Nanobody variants against a group II intron maturase domain

A tryptophan on a helix, with an aspartate beside it and an arginine and a serine about a turn further on, marks the site discussed here. The target is a group II intron maturase-specific domain-containing protein from a Lentisphaerota bacterium, and the binder is a nanobody (VHH) of 116 residues.

Target sequence: MGKTRTGIHAESLLRFRRKVRKLTARDRGRSLAAVIGELNSLLRGWGGYFRPGLCETLAGELDHWIRRRLRAYVWTQWQLPRTRVSNLVERGTAQRWAVAVGNTRKGAWRLSKNGTVCAALPDDWFTRSAGVILLGSFCQ

Starting nanobody: EVQLVESGGGLVQAGGSLGLSCSASGLTIFGKAMGWYRQAPGKQREFVARIYVFGDTDYADTVKGRFTISRDNAKNTVYLQMNSLKPEDTAVYYCSSEFTRDRVYWGQGTLVTVSS

All structures and outcomes here come from computed predictions of the interface, and none is measured. Residues are numbered sequentially along each chain, without an antibody numbering scheme.

The starting design uses all three of its binding loops. CDR1 meets the target's E90, W125 and S129. CDR2 lies against target residues R128 to G131 and a nonpolar patch of L32, A33 and I36. CDR3 reaches the target's R91, P122, D124, W125, R128 and S129. Each variant is made from the best design so far, called the incumbent, and is compared with it.

Q: What does R103→K do in CDR3?

A: Predicted affinity decreases, and the starting design remains the incumbent. The binder's R103 forms a hydrogen bond to the backbone of target R91, whereas lysine only grazes the target's R91 and G92. Both side chains are positive, so charge alone seems insufficient. Arginine's longer reach and broad guanidinium group probably suit that backbone better.

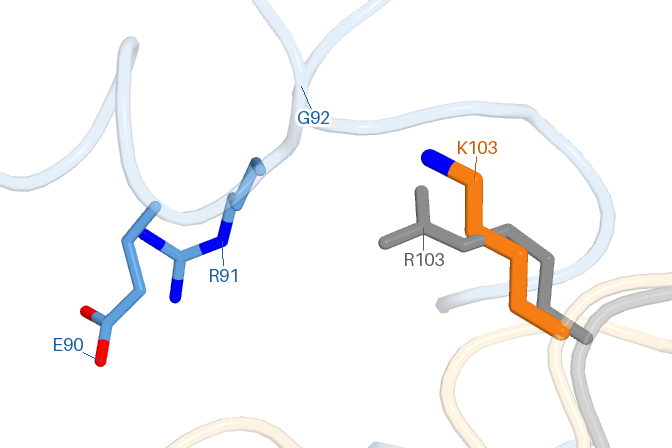
The R103→K swap, with the old side chain in gray, the new one in orange, and target residues E90, R91 and G92 in blue. These views use one predicted model apiece and draw its polar contacts as dashes; the text counts only contacts that most of the models share.

Q: How does G31→R fare in CDR1?

A: The swap is computed to be unfavorable and is dropped. The binder's G31 makes a backbone hydrogen bond to target W125, but with arginine there the model cannot place the nanobody reliably. One possible reason is that a long, positive side chain is hard to accommodate where the loop runs so close to the target.

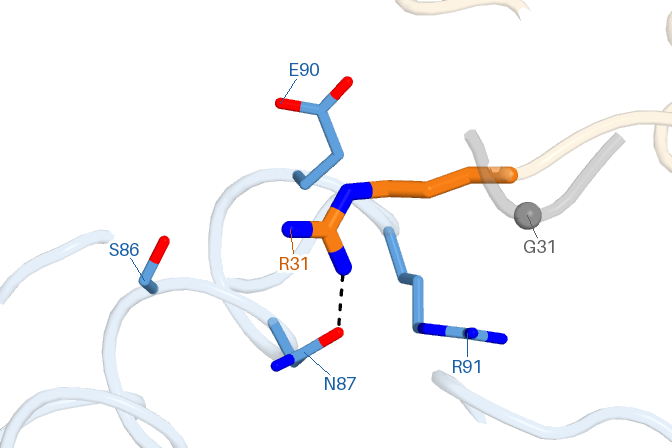
G31→R, shown with target residues S86, N87, E90 and R91.

Q: What happens with F54→M in CDR2?

A: This variant is expected to be a much weaker binder, so it is set aside. The binder's F54 rests against the target's L32, A33 and I36, while the methionine variant has no dependable predicted arrangement. Methionine is also hydrophobic, which suggests that this patch favors the broad, rigid surface of a ring over a flexible chain.

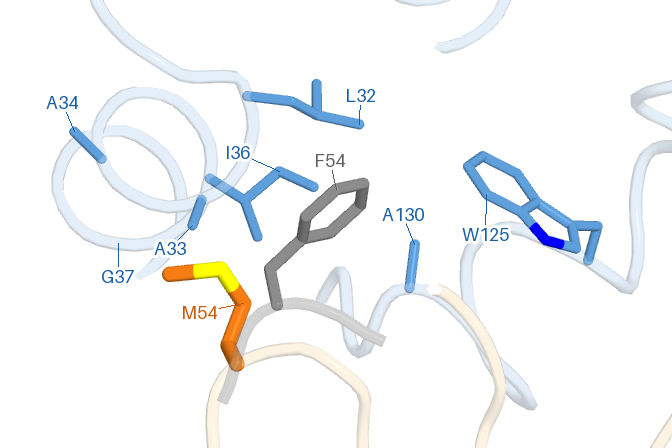
F54→M, with target residues including L32, A33, I36 and W125.

Q: And F54→N, at the same position?

A: Predicted affinity decreases sharply, and phenylalanine stays. The model settles on no clear complex, so the new contacts are unknown. Asparagine is small and polar, and the nonpolar target side chains that the ring covers would offer its amide no hydrogen-bonding partner.

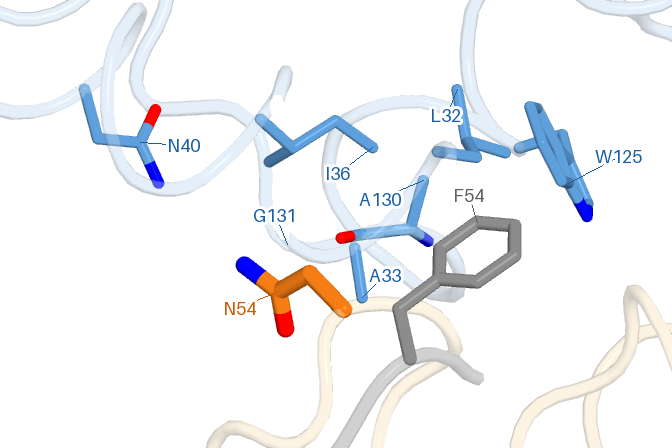
F54→N, with target residues including L32, A33, I36 and N40.

Q: What is the effect of R101→E in CDR3?

A: By the model, the variant is far less likely to bind, and it is not kept. The binder's R101 forms a salt bridge and a backbone hydrogen bond with target D124, and it lies against target R128 despite their shared charge. The glutamate variant's placement is uncertain. Reversing the charge would plausibly turn attraction to D124 into repulsion, which the nearby R128 apparently does not offset.

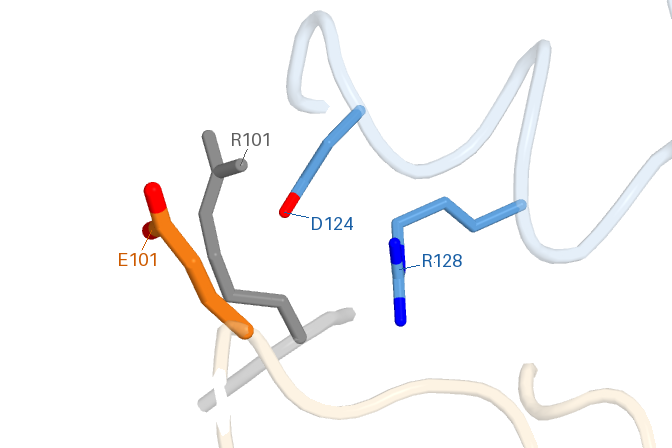
R101→E beside the target's D124 and R128.

Q: What comes of F30→Y/R103→G, in CDR1 and CDR3?

A: The pair is computed to be strongly unfavorable, and neither swap is retained. In the incumbent, F30 only brushes the target's N87, E90 and R91, while R103 bonds to the backbone of that same R91. The variant yields no trustworthy structure of the complex. Glycine has no side chain to replace arginine's, but its effect cannot be separated from that of the added tyrosine hydroxyl.

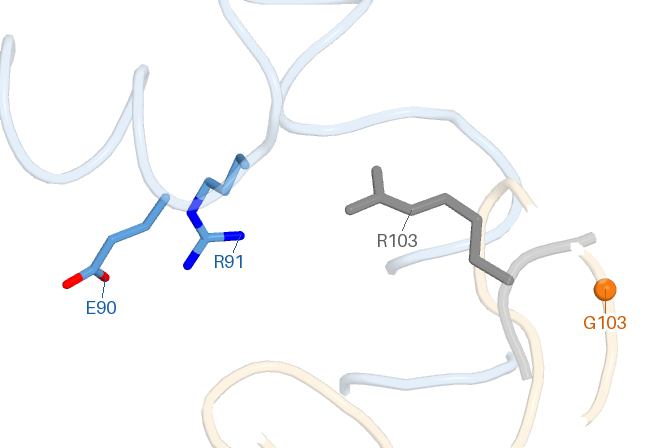
The R103→G swap, with target residues E90 and R91.

Q: Where does Y52→S in CDR2 leave the design?

A: It is expected to be a far weaker binder, so the incumbent stands. The binder's Y52 lies along the target's R128, S129, A130 and G131, where a helix gives way to a loop. With serine, the model finds no convincing fit. Serine keeps a hydroxyl but lacks the ring and its reach, so it probably cannot cover this stretch.

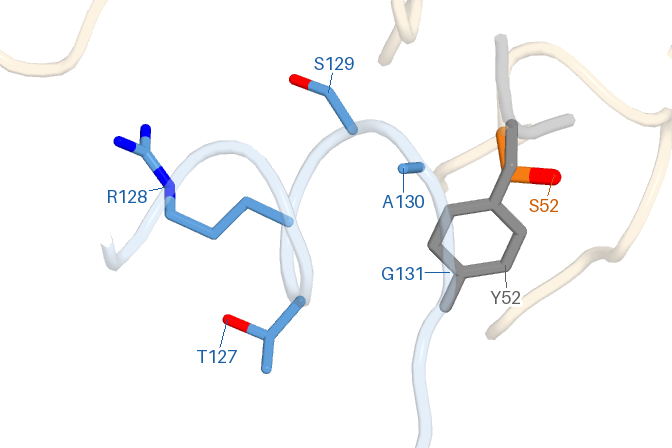
Y52→S, shown with target residues T127 through G131.

Q: How does K32→Y/D56→R, in CDR1 and CDR2, compare?

A: Predicted affinity increases, and this variant becomes the incumbent. The binder's D56 has only glancing contact with target N40, whereas R56 hydrogen-bonds to the backbone of target G131 and leans against target I133. At binder position 32, lysine and tyrosine alike just skim target S129. Backbone hydrogen bonds to S129 also shift, appearing at the binder's G31 and A33 and disappearing at its F99.

Arginine seems suited to this target loop, since its tip can donate hydrogen bonds while its hydrocarbon stem can meet a nonpolar side chain. Neither swap is tested alone, however, so the gain belongs to the pair.

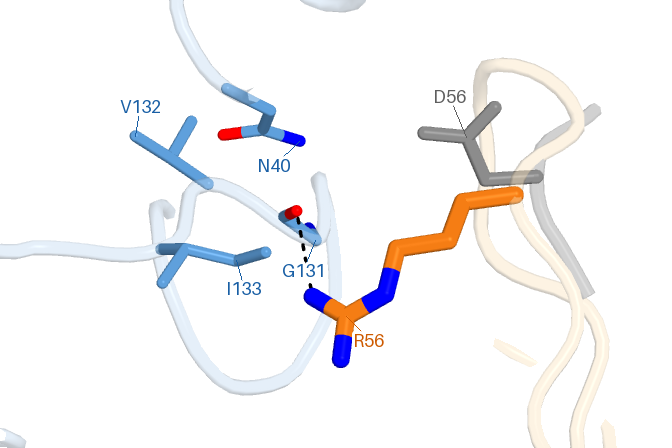
The D56→R swap, with target residues N40, G131, V132 and I133.

Q: What follows from F99→Y/T100→L in CDR3?

A: The model makes binding much less likely, and both swaps are discarded. The binder's F99 nestles against the target's R91, P122 and W125, and its T100 against D124 and W125. No reliable contacts can be read for the variant. An extra hydroxyl on the ring or the larger leucine could crowd the surface around the tryptophan, and either or both may be responsible.

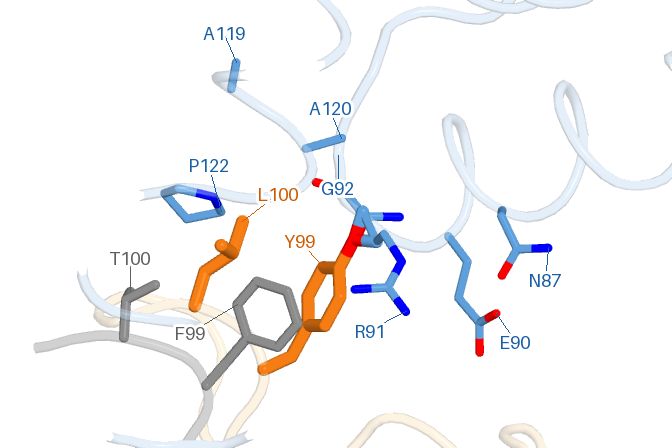
F99→Y/T100→L, with target residues including E90, R91, A120 and P122.

Q: What does V53→Y bring to CDR2?

A: It is computed to be unfavorable, so valine remains. Both residues form a backbone-to-backbone hydrogen bond with target S129. However, the incumbent's valine also sits against S129, whereas tyrosine sits against target A130, and the binder's neighboring F54 loses contact with target W125. The larger side chain may be nudging the loop out of its closest fit.

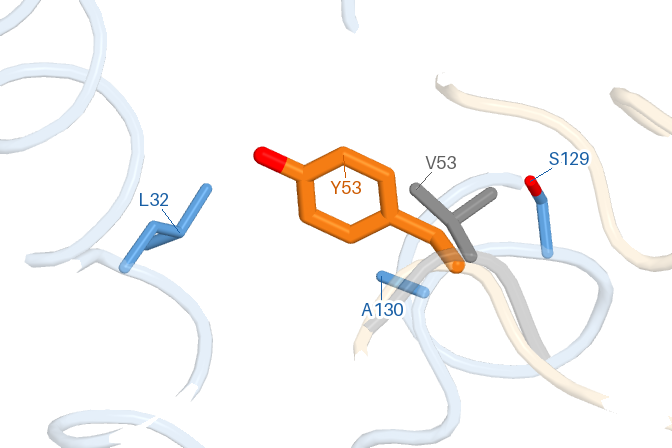
V53→Y near the target's L32, S129 and A130.

Q: How does R101→N/R103→N turn out in CDR3?

A: Predicted affinity decreases greatly, and both arginines stay. In the incumbent, R101 contacts the target's D124 and R128, with a salt bridge to the former, and R103 bonds to the backbone of target R91. The model is unsure where the variant sits. Short, neutral asparagines cannot form a salt bridge and may fall short of these partners, though the cost of each swap is unknown.

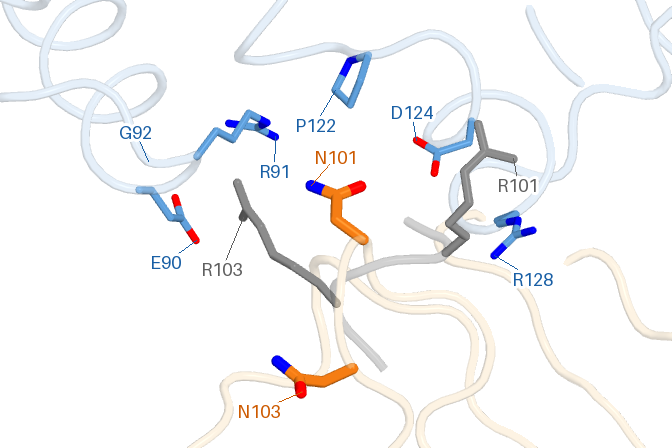
R101→N/R103→N, with target residues including R91, P122, D124 and R128.

Q: What about T100→E, also in CDR3?

A: A much weaker binder is expected, and the incumbent is unchanged. The binder's T100 is tucked against the target's D124 and W125, while the glutamate variant has no well-defined placement. A longer, negative side chain next to D124 would plausibly bring both repulsion and crowding.

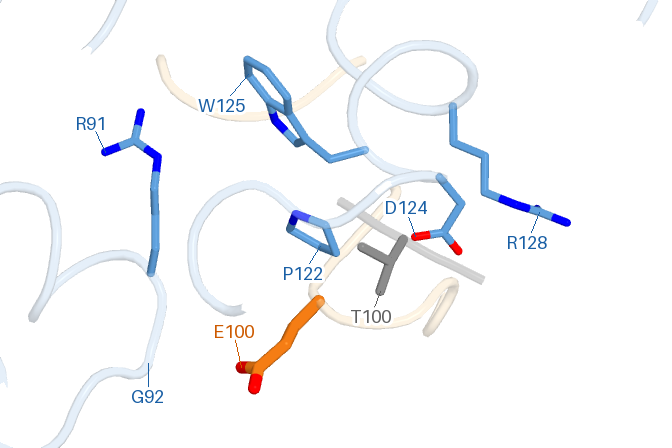
T100→E laid onto the earlier design's pose, with target residues including P122, D124, W125 and R128.

Q: What is the result of G31→P in CDR1?

A: The swap is computed to be favorable and is carried forward. In the incumbent, G31 makes a backbone hydrogen bond to target S129. Proline instead presses against target R91 and makes a backbone hydrogen bond to target W125. Elsewhere, the binder's F99 regains its backbone bond to S129, the binder's A33 loses its own, and its F54 loses contact with W125.

Proline adds a compact nonpolar surface and restricts the backbone, which may steady the loop. Given the earlier predicted loss with arginine here, the shape of the added side chain seems to matter.

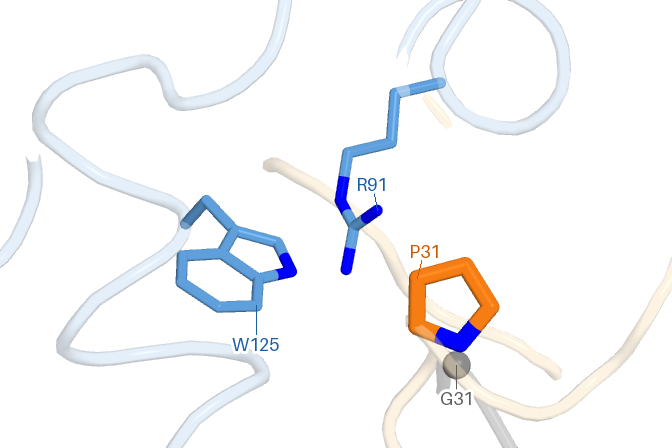
G31→P beside the target's R91 and W125.

Q: How does the neighboring swap, F30→G, fare?

A: By the model, this variant is more likely to bind, and it takes over as the incumbent. The binder's F30 makes only marginal contact with the target's N87 and R91, and glycine has no consistent contact at all. Meanwhile, the binder's F54 again meets target W125. The local contacts do not explain the gain, though removing a bulky ring next to the proline may let the loops settle differently.

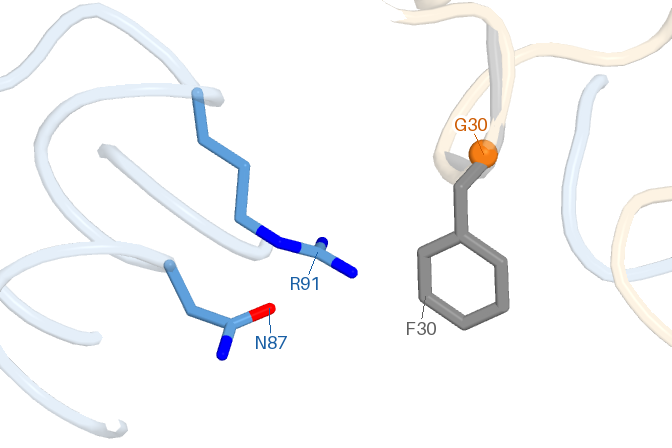
F30→G, shown with target residues N87 and R91.

Q: What does F54→G do in CDR2?

A: Predicted affinity decreases steeply, and the swap is rejected. The incumbent's F54 spans the target's L32, A33, I36, W125 and A130. Glycine makes a backbone-to-backbone hydrogen bond with A130 but gives up all of that packing, and the binder's T28 also loses contact with target E90. As with methionine and asparagine, the likely problem is the absence of a large, flat, nonpolar side chain.

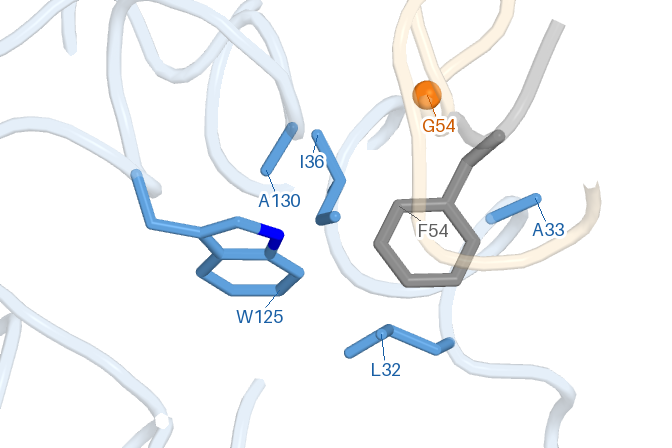
F54→G, with target residues L32, A33, I36, W125 and A130.

Q: Which design comes out best overall?

A: It is the one carrying F30→G/G31→P/K32→Y/D56→R. It is expected to be a much stronger binder than the starting nanobody, and its interface is predicted with confidence.

Final sequence: EVQLVESGGGLVQAGGSLGLSCSASGLTIGPYAMGWYRQAPGKQREFVARIYVFGRTDYADTVKGRFTISRDNAKNTVYLQMNSLKPEDTAVYYCSSEFTRDRVYWGQGTLVTVSS

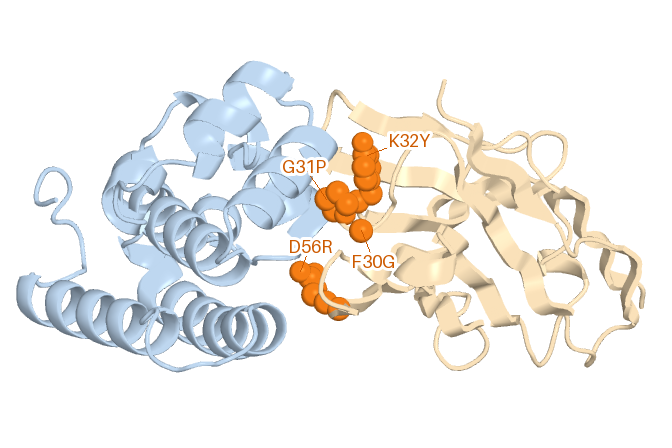
The whole final complex, with the target in pale blue, the binder in pale orange, and the side chains that differ from the start as orange spheres.

Q: What does this target want from a binder?

A: The predictions favor aromatic side chains in CDR2, with F54 on the target's nonpolar patch around L32, I36 and W125, and Y52 along target residues R128 to G131. Between them, a compact V53 is preferred to tyrosine, and its backbone pairs with that of target S129. The binder's R56 extends the interface to the target's G131 and I133, although its predicted benefit is shown only together with Y32.

In CDR3, the model favors keeping F99 and the small, neutral T100 against target W125, along with R101 by target D124 and R103 at the backbone of target R91. The case for F99 rests on its contacts and a double swap. R101 keeps its backbone hydrogen bond to D124 in the final model, though the earlier salt bridge is not seen. The binder's E98 forms a salt bridge with target R128 but is never varied. In CDR1, the preference is for a compact proline at position 31, against target R91, with glycine before it.

The predictions argue against removing the ring at binder position 52 or 54, placing a negative charge at 100 or 101, putting a large side chain at 31 or 53, or shortening the arginine at 103.